Fitting a two-helix minibinder to a metal-sensitive regulator

Midway along one helix of this target sits a glycine, which has no side chain and leaves the backbone exposed between an acidic patch and a hydrophobic one. The target is a metal-sensitive transcriptional regulator from the TACK group of archaea, and the binder has 70 residues.

Target: MTHHKLPEVEKRLAMIEGHIKGIRKMIADGKKYPEIVHQITAVRASLDGAMGLIIEDLVEGVSQAPHGKRKQATAELKDSLSTIL

Starting binder: SNSENEGGETEWERRARLTEEEKEEDRRRLERLLDRLREAIEEEAELGDSEQVEALEEVISLLKIFIARV

Computed backbone of the complex, before any changes:
């Protein structure tokens, strides 16, 4: 399986880390729950985006699979999606 | 006002706005992946591999659910 999107996944995880640190600061600053919920929801969406990049690599593996390898690639993609859902 | 929106933005507000832009771009990329899987289905159907066609159709169903939640 290729990992063409791993650099972008790492970059997004670094940004998510900073976003989470910001949420902790909001809590320390006494921000109200609706503001905190909004930001946590945004972090959740960012994590889904990072996962989408991994899914893109898995789909590429299915699309480009040589003869005899597509069934394995399809099973890996299916397992990953089932885990996410 | 454009100036007020740009000049008053905290780091966390900026991150939220960038996340929303990223989310829309990500959705578009994921939707294009459905087309690539449909192409794979056409190839397997031409080869007569109905079992592989069914497996790919299951994957498309799961991917649609994921896209709907992004």
């Amino acid at each position: 399986m290729t990992h063409h999107k791993l650099p972008e996944v790492e970059k997004r995880l670094a940004m998510i880390e900073g976003h989470i640190k910001g949420i902790r600061k909001m809590i320390a600053d006494g921000k109200k729950y609706p503001e905190i919920v909004h930001q946590i929801t945004a972090v959740r969406a960012s994590l889904d985006g990072a996962m989408g990049l991994i899914i893109e690599d898995l789909v590429e593996g299915v699309s480009q699979a040589p003869h005899g390898k597509r069934k394995q690639a399809t099973a890996e993609l299916k397992d990953s999606l089932s885990t996410i859902l | 006002s454009n100036s007020e929106n740009e000049g008053g933005e905290t780091e966390w507000e900026r991150r939220a706005r960038l996340t929303e832009e990223e989310k829309e771009e990500d959705r578009r990329r994921l939707e294009r992946l459905l087309d690539r899987l449909r192409e794979a289905i056409e190839e397997e159907a031409e080869l007569g591999d109905s079992e592989q066609v069914e497996a790919l159709e299951e994957v498309i169903s799961l991917l649609k659910i994921f896209i709907a939640r992004v």

That glycine is the target's G52. The binder's first helix runs across it, from around the target's H19 to R70, while its second helix lies along the target's C-terminal stretch. Every structure and binding effect here comes from computation alone. Each trial makes several changes to the binder and is compared with the baseline, the best design so far.

How does W12A/A40V/Q52L affect recognition of the target? Predicted recognition improves, and these changes become part of the baseline. Early in the first helix, the binder trades tryptophan's contact with target G22 and M26 for alanine's with Q39. Further along, V40 reaches target S63 and R70, which alanine hardly did. On the second helix, L52 gives up a hydrogen bond to target T74 but rests against it and R70. Nonpolar packing around that arginine's long stem may contribute.

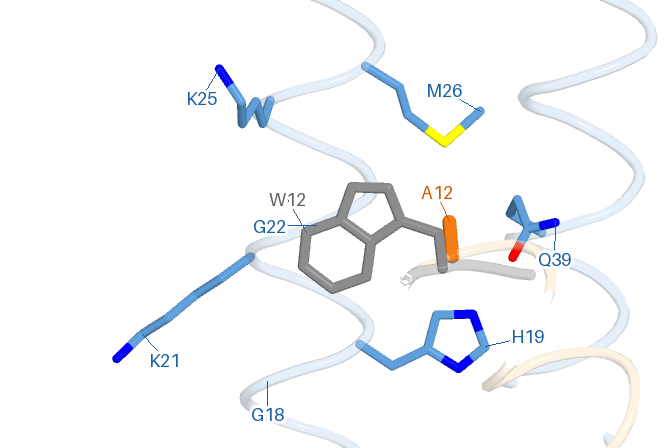
W12A near target G22, M26 and Q39, with the old side chain gray, the new one orange and target residues blue. Each close-up shows one of several predicted models, with close polar atoms joined by dashes; a bond that most other predictions lack is treated as absent in the text.

Which way does binding move with R36N/L52K/L63A? Sharply downward, in the prediction. Binder N36 loses arginine's salt bridge to target E60, K52 brings a positive charge against target R70, and A63, on the second helix, scarcely reaches target L81. Any of these could be costly.

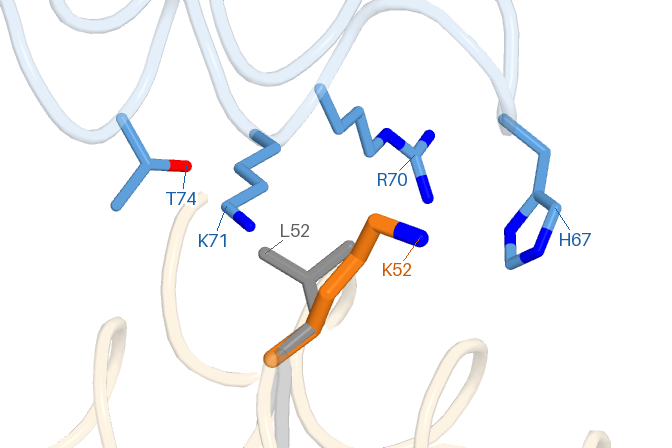
L52K beside target H67, R70, K71 and T74.

Is D26L/E44K/I65V a gain, a loss or a wash? A large predicted loss. Binder L26 meets target G52 but forfeits aspartate's salt bridge to R12. Late in the first helix, K44 turns attraction to target R70 into likely repulsion. Binder V65 keeps the contact with target L85, so the charges are the likelier explanation.

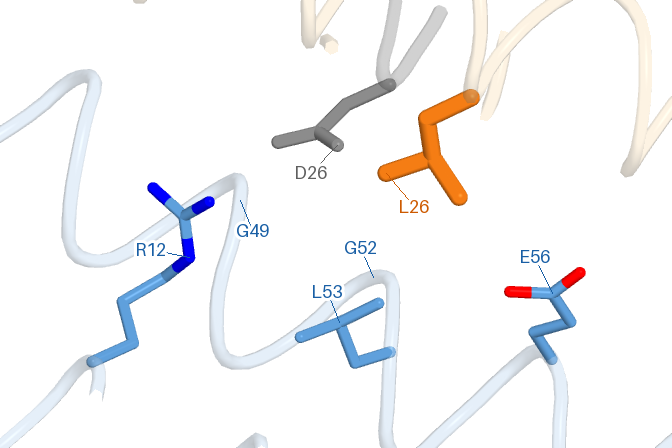
D26L near target R12, G49 and G52.

After E22D/L37F/A55V/R69Y, does binding go down, up or nowhere? Computed binding goes far down. Binder F37 spreads from target V59 onto V62 and L77, while binder L52 comes away from target R70 and T74, perhaps because the ring shifts the fit. Near the binder's end, Y69 touches target D48 without arginine's salt bridge. Binder positions 22 and 55 make little contact before or after.

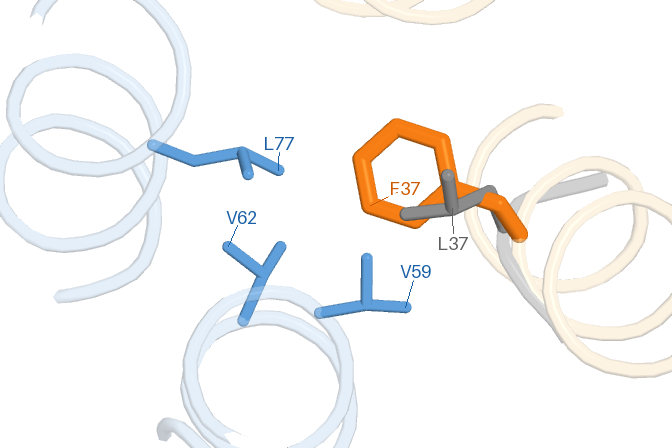
L37F with target V59, V62 and L77.

Would R15S/L33H/E44R/R69H help or hurt? The model says it hurts badly. Binder R44 sets another positive charge beside target R70, and H33, midway along the first helix, puts a polar ring where leucine covered target V59. Both seem chemically unsuitable. Binder S15 and H69 also give up the arginines' hydrogen bonds to the target's backbone.

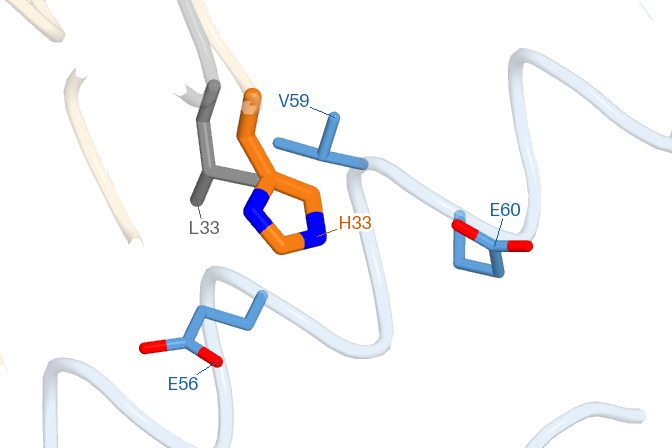
L33H against target E56, V59 and E60.

What does A12Y/T19A/R69Q do to recognition? It looks essentially the same in the prediction, and the baseline stays. Binder Y12 adds contact with target M26, while A19 loses threonine's hydrogen bond to target S46 and Q69 loses the salt bridge to target D48. These effects may cancel, or each may be small.

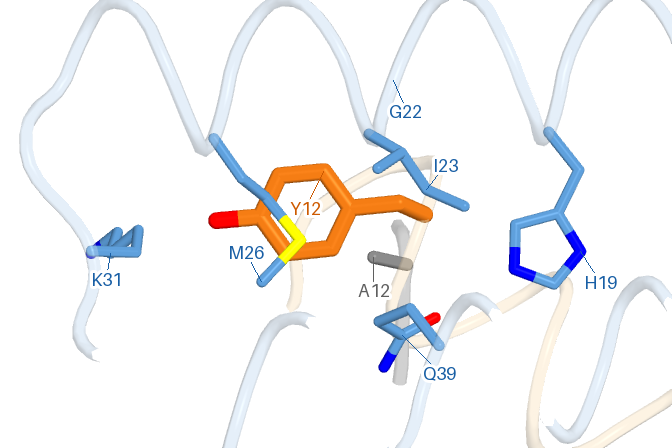
A12Y among target H19, G22, M26 and Q39.

In which direction does E11D/R15G/E22R/R69Q take binding? Predicted binding moves upward, and this set is carried forward. The contacts do not readily explain it. Binder D11 only grazes the target near H19, G15 and Q69 shed the arginines' interactions, and R22 sits near the like-charged target R12. Binder A12 now reaches target M26 and R29 reaches L53, so the first helix may settle differently. The salt bridge from position 69 appears dispensable.

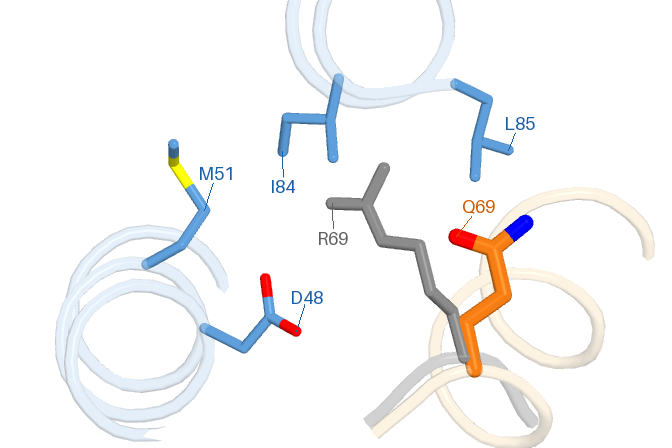
R69Q near target D48, I84 and L85.

Gain, loss or wash for L30I/R36Q/E44Q/L63M? A loss, as modelled. Binder Q36 gains hydrogen bonds to target E60 and S63, and M63 adds target V59 to its contact with L81. However, I30 pulls back from target G52, and neutral Q44 loses both the salt bridge to target R70 and the hydrogen bond to H67. Those losses may outweigh the additions.

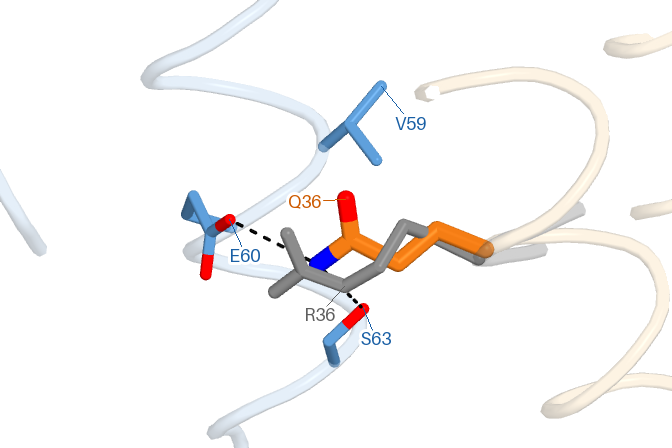
R36Q with target V59, E60 and S63.

Does binding fall, rise or hold with R14F/L37N/E51D? It is predicted to fall steeply. Binder F14 gains contact with target M15, but polar N37 largely leaves the hydrophobic target V59 that leucine covered. At the start of the second helix, D51 loses glutamate's salt bridge to target K71, plausibly because it is one carbon shorter.

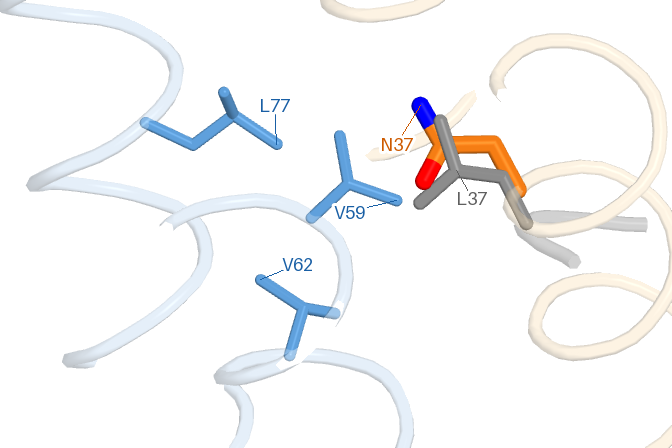
L37N near target V59, V62 and L77.

Does R14L/L18P/K23R/E44A help the interaction or hurt it? It is expected to hurt. Binder A44 has no acid to offer target R70 and lets go of H67 too. P18 loses leucine's contact with target M15, and proline can distort a helix. Binder L14 makes no lasting contact, while R23 gains one with target A45.

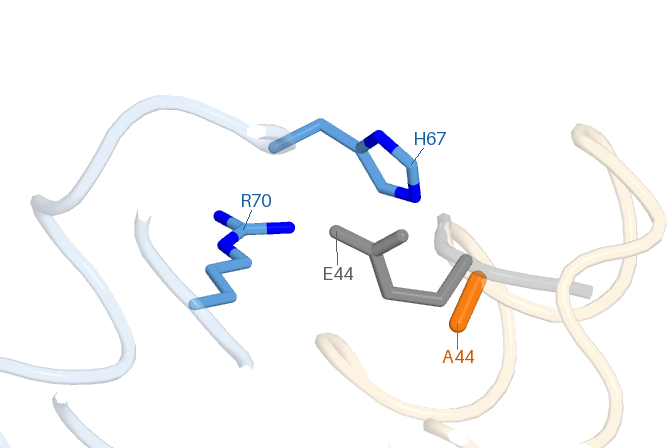
E44A beside target H67 and R70.

How does recognition respond to N2S/A12Y/R22L/L47V? It suffers in the prediction. Binder L22 removes a like-charge pairing with target R12, which looks favorable. But Y12 keeps only a hydrogen bond to target Q39, where alanine also met H19, G22 and M26, and the shorter V47, ending the first helix, retreats from target H67. Position 2, in the binder's opening loop, stays clear of the target.

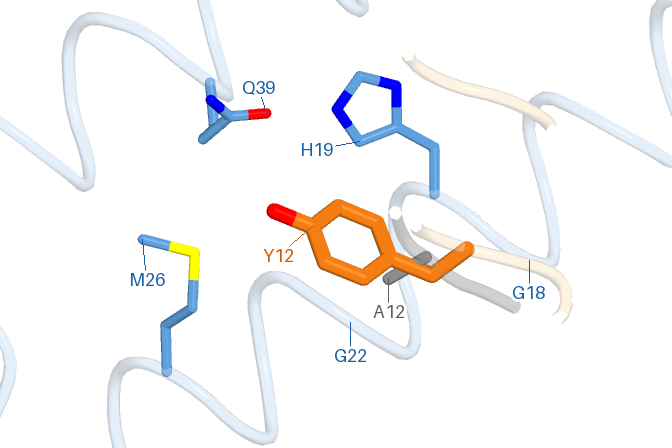
A12Y near target H19, G22, M26 and Q39, with the old binder laid onto the new pose.

Where does A12D/L33G/L37T/L63H send binding? Far downward by prediction, and the model finds no convincing placement for the binder, so new contacts cannot be read. The replaced leucines covered target I55, V59 and L81, and the alanine lay against G22 and M26. Removing so much nonpolar surface probably undermines the interface.

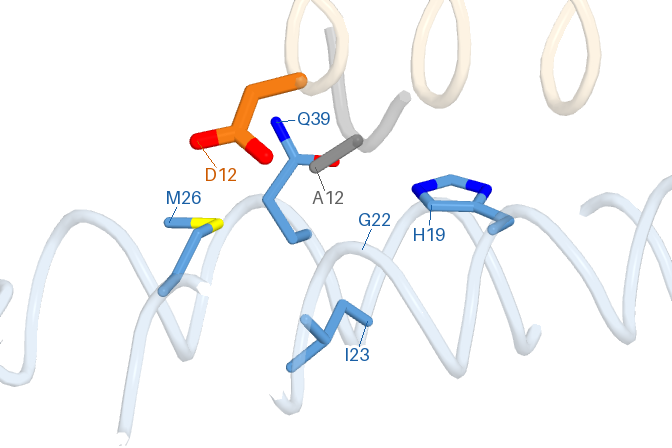
A12D near target H19, G22 and M26, with the variant laid onto the earlier design's pose.

Is A16E/R36I/L37V/L47I a gain, a loss or a wash? A predicted wash, so the baseline is unchanged. On the first helix, E16 adds hydrogen bonds to target H38 and Q39. Binder I36 and V37 both retain contact with target V59, and I47 with H67. Branched nonpolar side chains seem tolerable here, at least in combination.

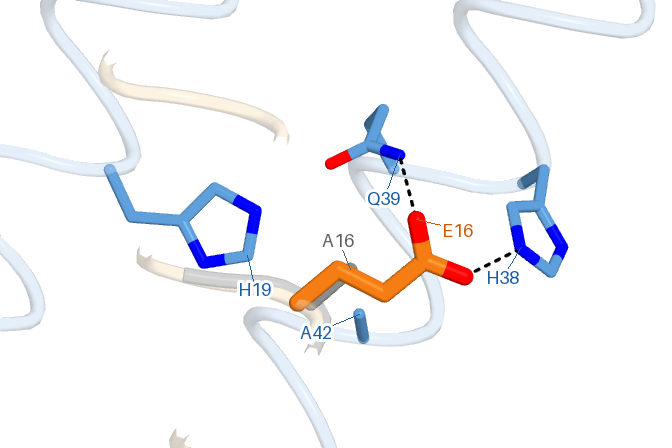
A16E with target H19, H38, Q39 and A42.

With L30R/E43P/L63I, does binding drop, climb or stay level? Computed binding drops a long way. Binder R30 abandons leucine's place over target G52, where exposed backbone probably suits a nonpolar partner. P43 loses a salt bridge to target R70 and may bend the first helix. Binder I63 still touches target L81.

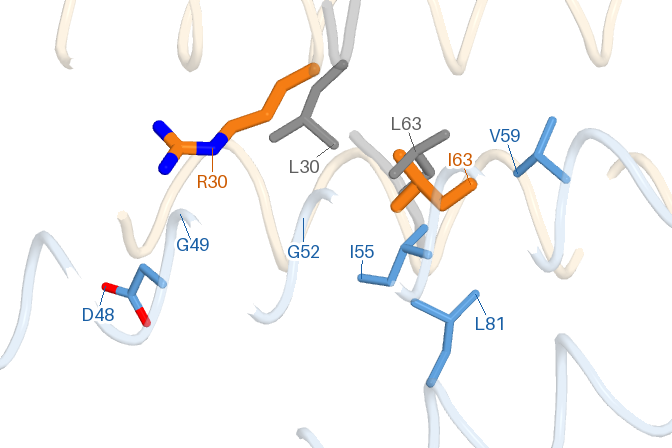
L63I and L30R near target G52, I55 and L81.

Would A12H/D26Y/V70N help or hurt? The prediction is that it hurts. Binder H12 holds none of alanine's contacts, and nearby T19 loses its hydrogen bond to target S46, suggesting that this end loosens. Binder Y26 exchanges the salt bridge to target R12 for contact with G52, while N70, at the binder's tip, eases off target D48.

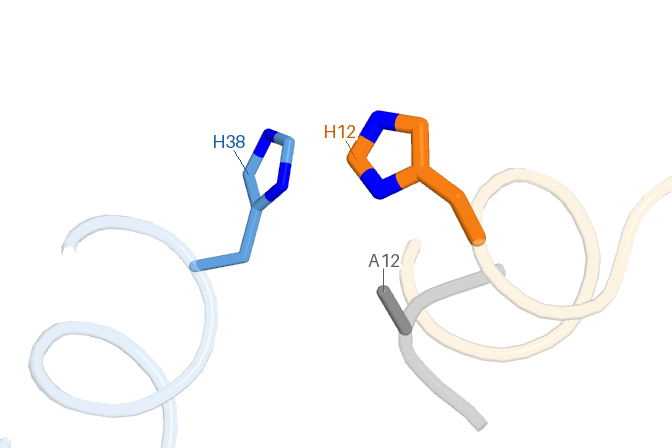
A12H with target H38, the old binder laid onto the new pose.

What happens to recognition with L47M/A55I/L63V? Modelled recognition suffers, and the contacts offer little explanation. Binder M47 still meets target H67, I55 gains contact with T74, and V63 stays on L81. The smaller valine may fill its space less well than leucine.

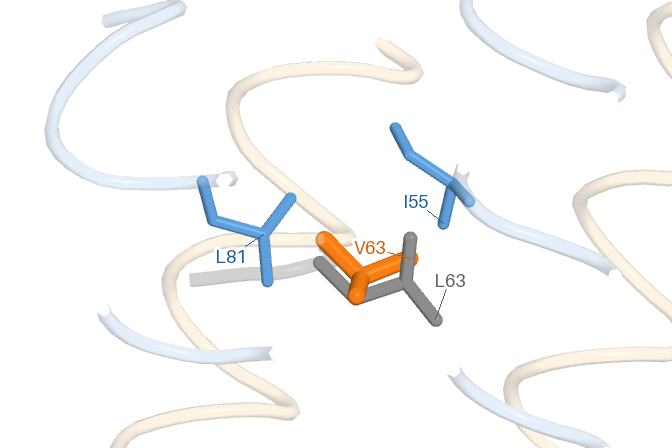
L63V beside target I55 and L81.

Which way does N2S/A12Y/T19A shift binding? Downward, according to the model. Binder S2 stays out of contact, and Y12 touches the same target residues as alanine, though without the backbone hydrogen bond to H19. Binder A19 gives up threonine's seat on target A42, A45 and S46. The same changes at 12 and 19 came out level in a set on the previous baseline, so their cost may depend on context.

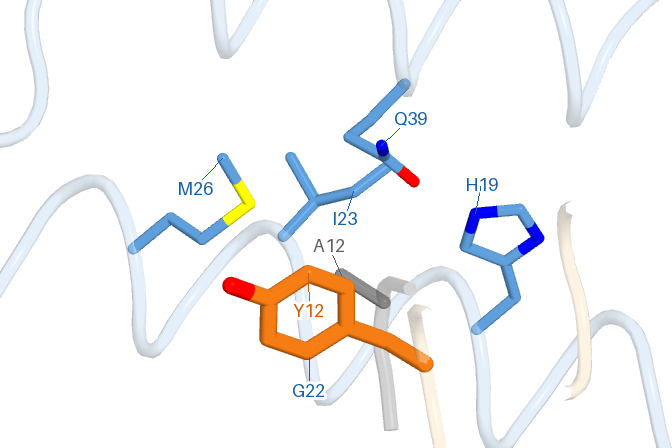
A12Y against target H19, G22, M26 and Q39.

Gain, loss or wash with A16G/L30K/R36Q/L52F? A large computed loss. Binder F52 adds target K71 to leucine's contacts, and Q36 hydrogen-bonds to target E60. But K30 leaves target G52 altogether, and G16 loses alanine's faint contacts and may weaken the helix. Binder A12 also slips off target G22 and M26, consistent with a poorly seated first helix.

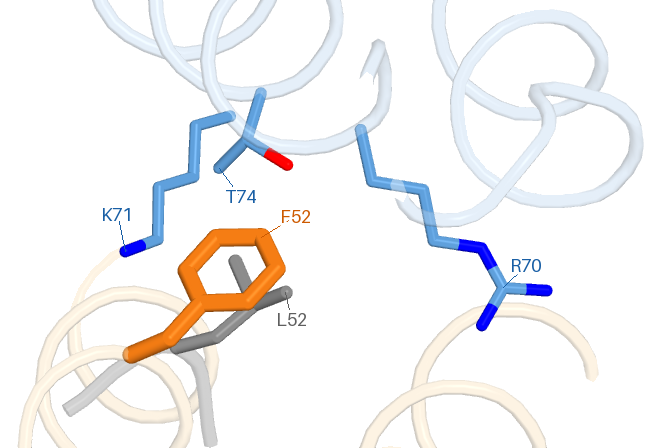
L52F with target R70, K71 and T74.

After G15A/L18G/R22K/R29E, is binding lower, higher or level? Predicted binding is lower. Binder E29 replaces a salt bridge to target E56 with an acid facing an acid, and G18 loses contact with target M15. Both are plausible costs. Binder A15 makes no lasting contact, and K22 remains a positive charge beside target R12.

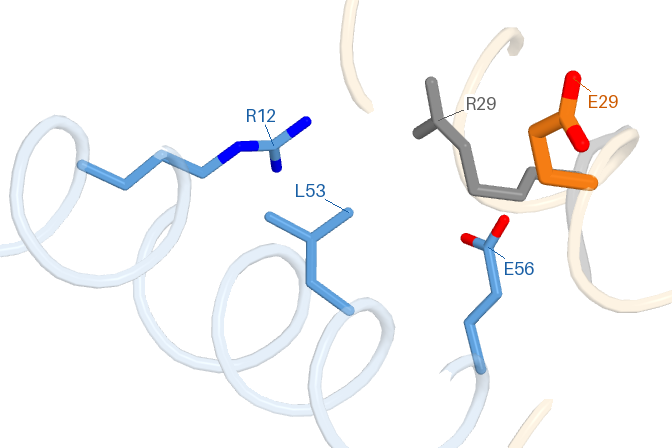
R29E near target R12, L53 and E56.

The best design overall carries W12A/A40V/Q52L and E11D/R15G/E22R/R69Q. It is predicted to bind better than the start, with a confidently modelled interface.

Final binder: SNSENEGGETDAERGARLTEERKEEDRRRLERLLDRLREVIEEEAELGDSELVEALEEVISLLKIFIAQV

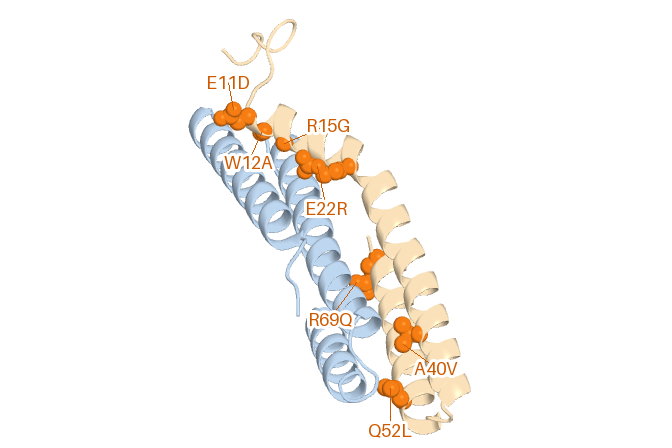
The final complex, with the target pale blue, the binder pale orange and side chains that differ from the start as orange spheres.

So what does this target want? Since changes came in groups, the case for any one position is an inference. The predictions favor a nonpolar core: binder L30 over target G52, L33 and a leucine or valine at 37 on target V59, and L63 on target L81. The binder's second helix extends this with V59, L62, I65 and F66 along the target's C-terminal stretch. Around target R70, they favor binder V40 and L52 for packing, with acidic E43 and E44 for charge.

Elsewhere, the predictions favor binder D26 opposite target R12, R29 opposite E56 and E51 opposite K71, along with a small alanine at 12 and a threonine at 19 that can hydrogen-bond to target S46. They argue against positive charges facing target R70, polar residues or a bulky ring in place of the core leucines, and prolines within the first helix.